Designing a minibinder for a bacterial Apea-like HEPN domain-containing protein

This site on a bacterial Apea-like HEPN domain-containing protein mixes oily side chains with charged ones, across both helices and loops. A binder has to cover the nonpolar surface while leaving polar groups either paired or open to water.

Target sequence: MEKTWASGALELLKHADEHINKEQAFDKRIAFISIDNSVETAIRTFIFMPSSLSKVNFSFKEKDEIGNSFPKMVNLLSEKTSDKIPGIEFSDIEFYHRLRNQLYHDGTGLSVDKNHLEAYRTIGELLLKKLFKIEFNLIILLKTSHFLI

Starting binder, a helical miniprotein of 72 residues: GEEALYRRVMADRRLKELRAKFTLAEIRSLVRLVASPSFDIDAWFDKNLDSPDVSEDTVELVFSIYLQKVFQ

All structures and binding outcomes here come from computation, and none has been measured. Mutations are always in the binder, and each design is made from and compared with the reference, the best design so far.

1. What does Glu56Asp do at a helix 5 position with no steady target contact? Prediction: Computed binding is about the same, and the reference stays. Aspartate keeps the charge and also finds no lasting partner, although binder Arg14 now meets target Ser7.

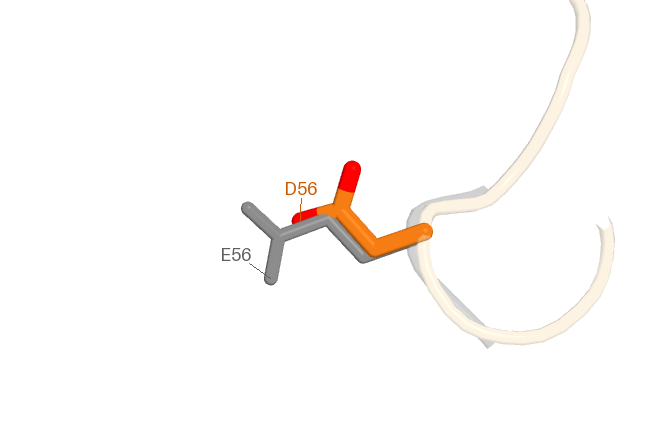
Glu56Asp, with the old side chain gray and the new one orange; target residues, blue in these close-ups, are too distant to appear here. Here and below, any dashes link polar atoms that lie close in one sampled model; the description keeps to bonds found in a majority of the models.

2. Binder Glu60, on helix 5, lies against target Lys3. What follows from Glu60Arg? Prediction: The modelled interaction gets weaker, and the mutation is dropped. No reliable bound arrangement emerges; placing a positive charge near the lysine may cause repulsion.

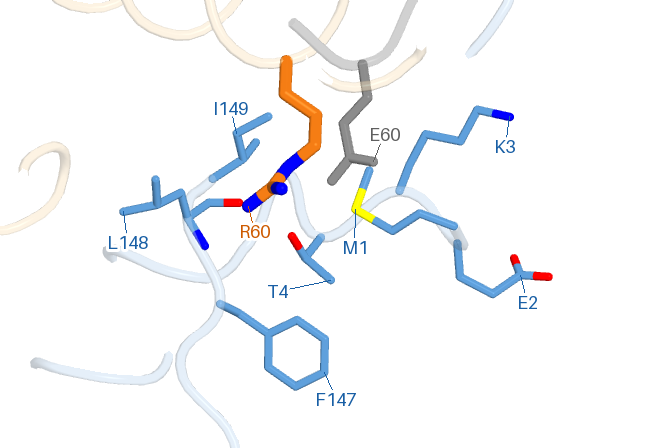
Glu60Arg, with target Met1, Glu2, Lys3 and Thr4.

3. How does Leu67Lys fare, given that this helix 5 leucine touches target Trp5 and Thr45? Prediction: Affinity is expected to decrease, so leucine stays. The binder cannot be placed with confidence, plausibly because burying a charged amine against the target is costly.

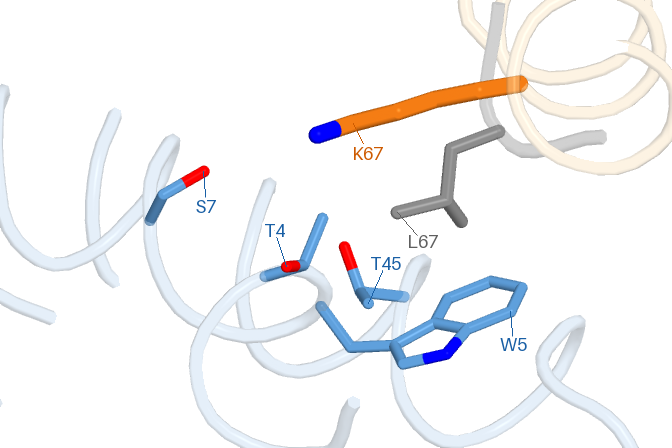
Leu67Lys, with target Thr4, Trp5, Ser7 and Thr45.

4. Binder Leu49 (helix 4) touches target Leu53, and binder Phe63 (helix 5) touches target Trp5, Met49 and Pro50. What do Leu49Tyr and Phe63Trp do together? Prediction: Computed binding goes down, and neither is kept. The complex is poorly defined. Larger rings could crowd this nonpolar patch, but either mutation might be responsible.

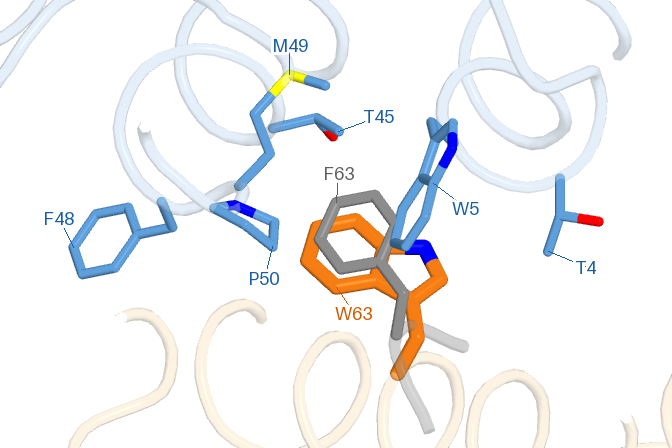
Phe63Trp, with target Trp5, Thr45, Phe48, Met49 and Pro50.

5. Does Leu15Thr matter, when this helix 2 leucine has no consistent partner on the target? Prediction: The mutation is predicted to be tolerated, with no clear gain, and is not adopted. The smaller, more polar threonine also lacks steady contact, which probably explains the indifference.

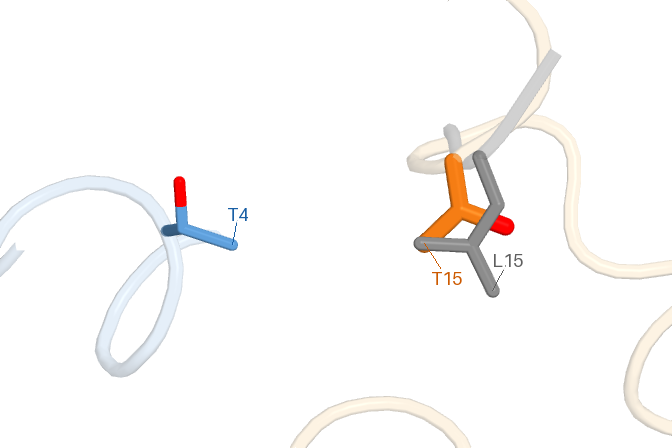
Leu15Thr, with target Thr4.

6. On helix 5, binder Val59 makes no steady contact, while Glu60 rests against target Lys3. What comes of Val59Leu with Glu60His? Prediction: The design is predicted to bind more tightly and becomes the reference. Binder His60 hydrogen-bonds to the backbone of target Lys3 and lies against both Lys3 and Trp5, whereas binder Leu59 only grazes that tryptophan. Target Trp5 also gains binder Phe45 as a neighbour and loses Leu67. Histidine's flat, polar ring may suit this loop, though the pair is not separated here.

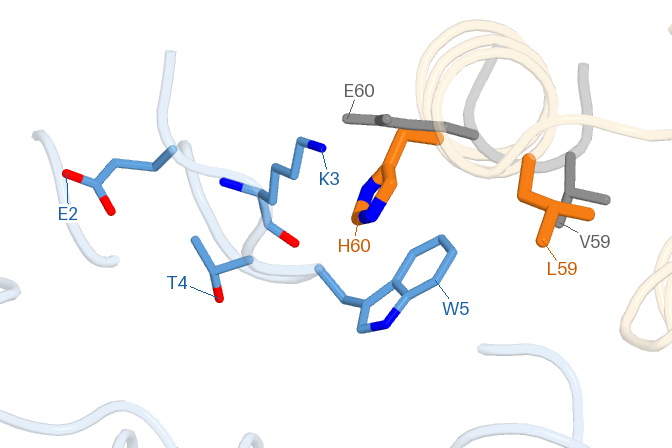
Glu60His and Val59Leu, with target Glu2, Lys3, Thr4 and Trp5.

7. Near the end of helix 5, binder Phe71 contacts target Arg44, Thr45 and Phe48. What is the effect of Phe71Leu? Prediction: The design is predicted to bind more weakly and is set aside. Its placement is uncertain; in this particular background, the broad ring may supply packing that the binder needs.

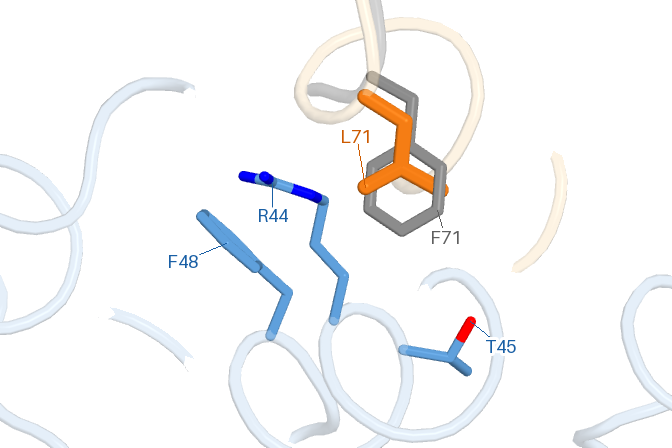
Phe71Leu, with target Arg44, Thr45 and Phe48.

8. Binder Leu49 now sits against target Ser52 and Leu53. How does Leu49Gln compare? Prediction: Modelled affinity decreases, and leucine is retained. No dependable complex results. A polar amide is probably a poorer partner for the target's leucine than a hydrocarbon is.

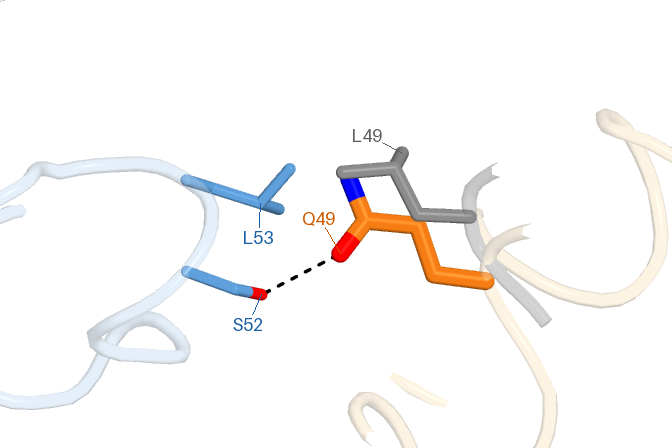
Leu49Gln, with target Ser52 and Leu53.

9. Binder Phe45, on helix 4, touches target Trp5, Pro50 and Leu53, while binder Asp57 brushes target Lys3. What happens with Phe45Tyr and Asp57Glu? Prediction: Computed binding goes down sharply, and both are discarded. The binding geometry is unresolved. An unpaired hydroxyl in an oily patch is one possible cause, but the longer acid cannot be excluded.

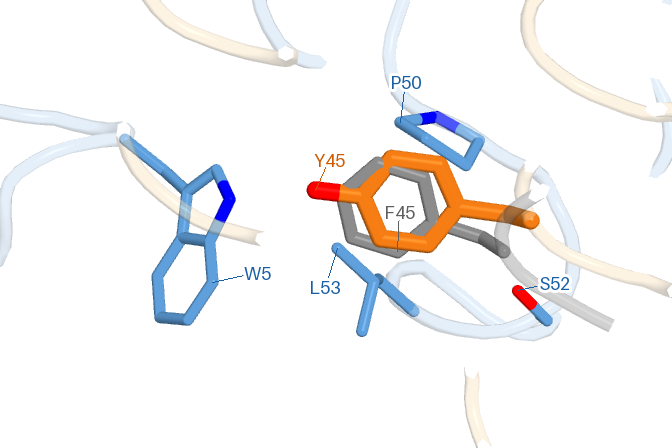
Phe45Tyr, with target Trp5, Pro50, Ser52 and Leu53.

10. What does Ile41Val change, where binder helix 4 meets target Pro50? Prediction: It is predicted to be advantageous and joins the reference. Valine keeps the proline contact, binder His60 adds contact with target Thr4, and binder Tyr66 hydrogen-bonds to the backbone of target Phe48. The shorter side chain may let its neighbours settle closer.

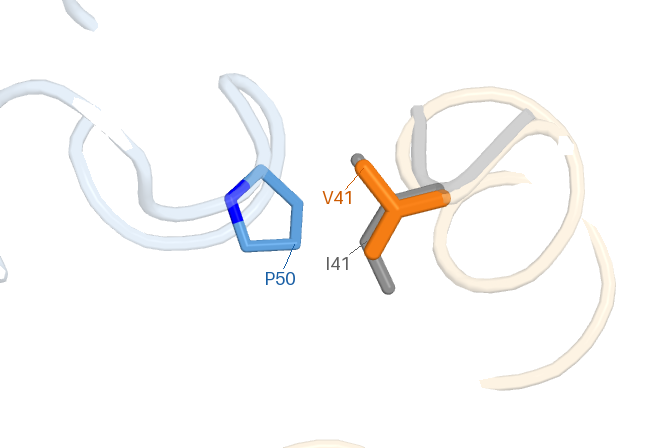
Ile41Val, with target Pro50.

11. On helix 2, binder Arg14 forms a salt bridge with target Glu11, and binder Glu17 touches target Met1. Binder Phe45 and Phe63 share target Trp5 and Pro50. What do Arg14His, Glu17Ile, Phe45Trp and Phe63Val produce? Prediction: The modelled interaction gets much weaker, and the reference stands. No trustworthy arrangement is found. Losing an ion pair and reshaping two aromatic contacts could each contribute.

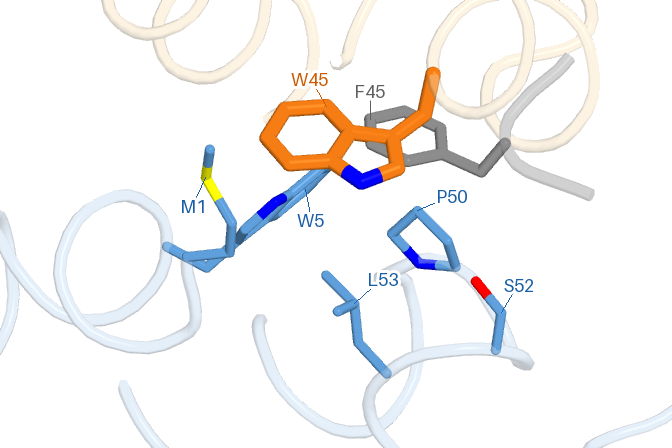
Phe45Trp, with target Met1, Trp5, Pro50, Ser52 and Leu53.

12. With Val41 in place, binder Leu49 still touches target Ser52 and Leu53. What does Leu49Gln do here? Prediction: It is predicted to be severely damaging and is rejected. The binder again lacks a well-defined position, reinforcing the inference that this contact favors a nonpolar side chain.

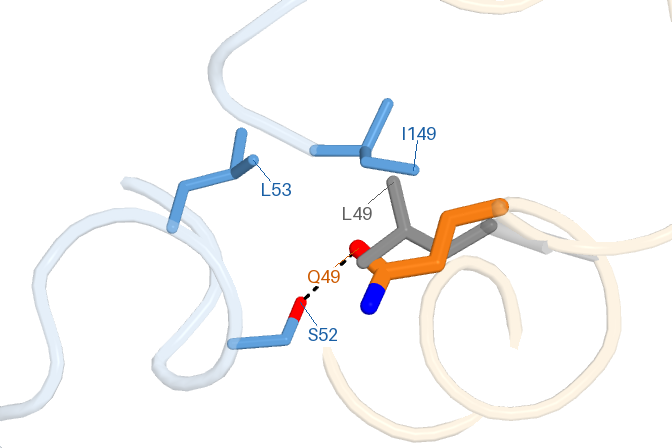
Leu49Gln, with target Ser52, Leu53 and Ile149.

13. Binder His60 lies along target Lys3, Thr4 and Trp5. What if His60Glu restores the starting residue? Prediction: Computed binding goes down, so histidine stays. Glutamate hydrogen-bonds to target Thr4, as does binder Ser64, and binder Glu56 pairs with target Lys3. However, binder Phe45 loses target Trp5, binder Phe63 loses target Thr45, and binder Tyr66 loses its backbone hydrogen bond. Histidine itself therefore seems useful, perhaps by supporting packing that outweighs these new polar contacts.

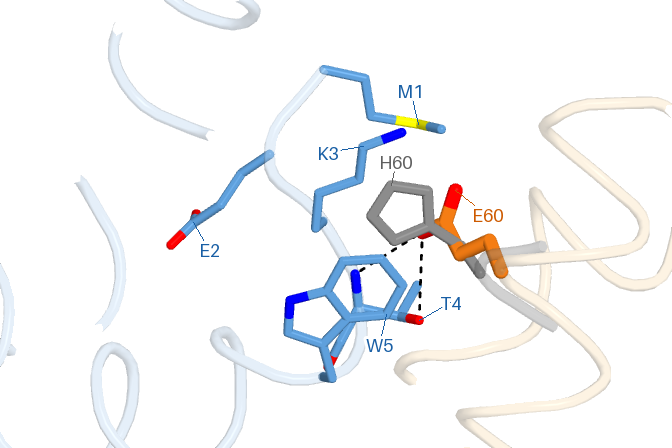
His60Glu, with target Met1 through Trp5.

14. Binder Val41, Leu49 and Leu67 touch target Pro50, Leu53 and Thr45 respectively, and binder Asp42 hydrogen-bonds to the backbone of target Ser51. How do Val41Phe, Asp42Ser, Leu49Tyr and Leu67Ala fare? Prediction: Expected affinity decreases greatly, and none is carried forward. Without a credible complex the cause is open: added bulk on helix 4, a lost hydrogen bond and a gap at position 67 are all candidates.

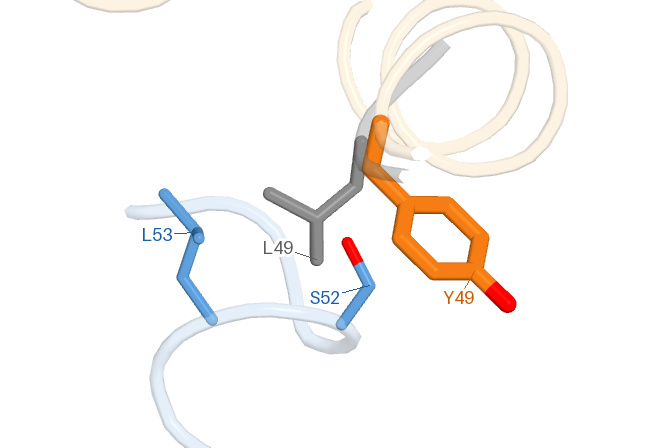
Leu49Tyr, laid onto the earlier design's pose, with target Ser52 and Leu53.

15. Binder Phe71 rests on target Arg44 and Thr45. What results from Phe71Arg? Prediction: The design is predicted to bind far more weakly and is dropped. It has no convincing placement, possibly because the new positive charge faces the target's arginine.

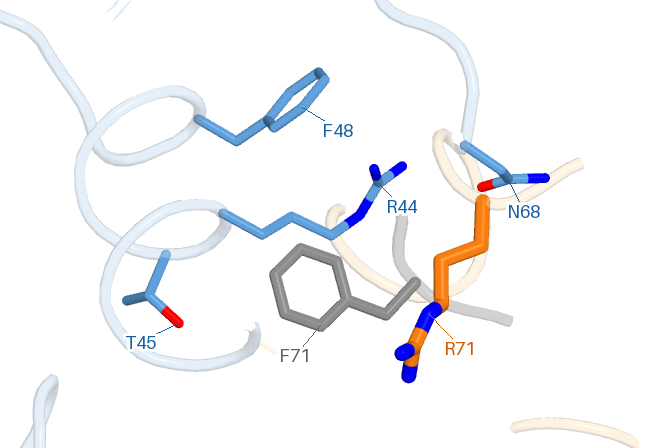
Phe71Arg, with target Arg44, Thr45, Phe48 and Asn68.

16. Binder Leu18 touches target Met1, binder Asp42 and Phe45 engage the target's Pro50 to Leu53 stretch, and binder Phe71 meets target Arg44 and Thr45. What about Leu18Tyr, Asp42Ser, Phe45Asp and Phe71Tyr? Prediction: Computed binding falls steeply, leaving the reference unchanged. New contacts cannot be assigned reliably. A carboxylate at position 45 would plausibly be costly among nonpolar groups, though no single mutation is isolated.

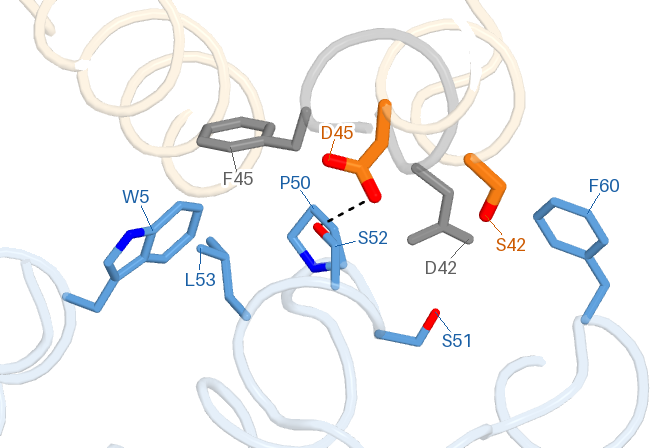
Phe45Asp and Asp42Ser, with target Trp5, Pro50, Ser51, Ser52 and Leu53.

17. Binder Phe63 sits among target Trp5, Thr45, Met49 and Pro50. What does adding a hydroxyl through Phe63Tyr do? Prediction: The modelled interaction gets much stronger, giving a new reference. Tyrosine hydrogen-bonds to the backbone of target Trp5 and nestles against target Trp5, Met49, Pro50 and Leu53, while binder His60 loses contact with target Thr4. The likely advantage is that the ring keeps its packing role while the hydroxyl finds a partner.

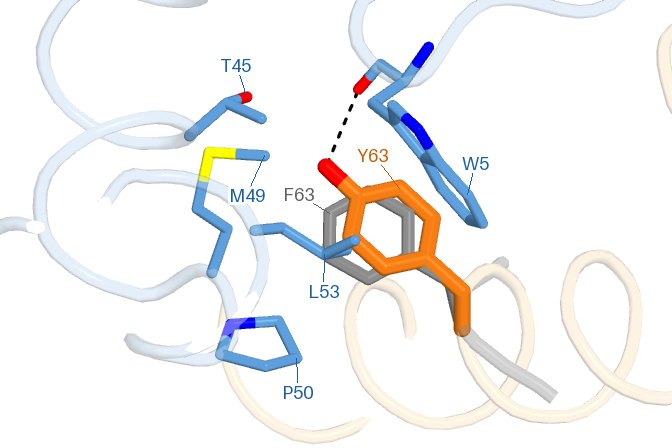
Phe63Tyr, with target Trp5, Thr45, Met49, Pro50 and Leu53.

18. Binder Leu24 (helix 3) and Ser64 (helix 5) lack steady contacts, binder Glu56 only skims target Lys3, and binder Phe71 touches target Arg44 and Thr45. What follows from Leu24Asp, Glu56Asp, Ser64Asp and Phe71Leu? Prediction: Modelled affinity increases, and all four are kept. Binder Asp56 forms a salt bridge with target Lys3, binder Leu71 meets target Arg44 and Phe48, and binder Arg14 reaches target Gly8. The other two new aspartates have no steady partners. The salt bridge may help, but credit cannot be assigned. In earlier backgrounds, Glu56Asp alone is predicted to be neutral and Phe71Leu alone damaging, so context appears to matter.

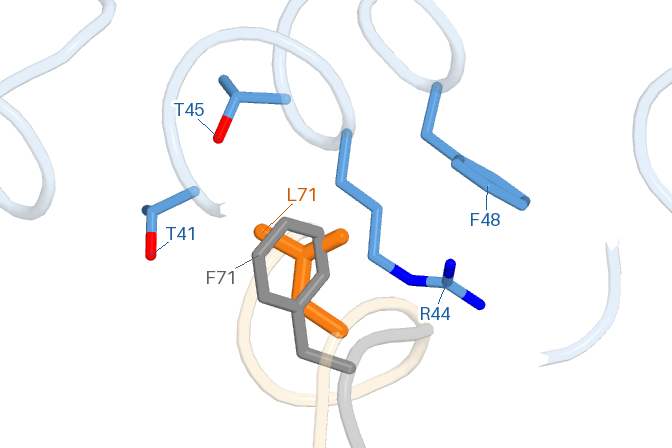
Phe71Leu, with target Thr41, Arg44, Thr45 and Phe48.

Design 18 is the best overall and is predicted to bind far more tightly than the start, with a confidently modelled interface. It carries Leu24Asp, Ile41Val, Glu56Asp, Val59Leu, Glu60His, Phe63Tyr, Ser64Asp and Phe71Leu.

Final sequence: GEEALYRRVMADRRLKELRAKFTDAEIRSLVRLVASPSFDVDAWFDKNLDSPDVSDDTLHLVYDIYLQKVLQ

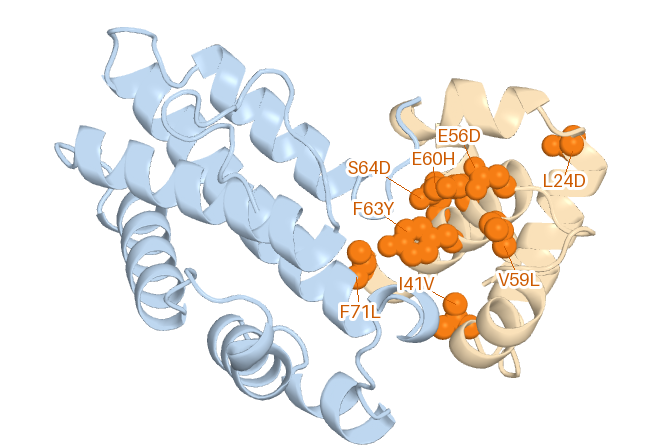
The whole final complex, with the target pale blue, the binder pale orange and side chains that differ from the start as orange spheres.

The predictions favor a closely fitted, largely nonpolar face on binder helices 4 and 5. Around target Trp5, Pro50 and Leu53, this means a small valine at binder position 41, phenylalanine at 45, leucine at 49, histidine at 60 and especially tyrosine at 63, which combines packing with a hydrogen bond to the target backbone. Binder Leu67, Val70 and a hydrophobic residue at 71 cover target Arg44, Thr45 and Phe48.

Polar contacts complete the modelled interface, although their individual value is less well tested. Binder Asp42 and Tyr66 hydrogen-bond to the target backbone, binder Arg13 and Arg14 pair with target Glu11, and binder Asp56 and Asp57 pair with target Lys3. The predictions disfavor arginine at binder positions 60 and 71, lysine at 67 and glutamine at 49. Less certainly, because these mutations come only in groups, they also disfavor replacing Phe45, placing aromatic rings at 41 or 49, and using tryptophan or valine at 63.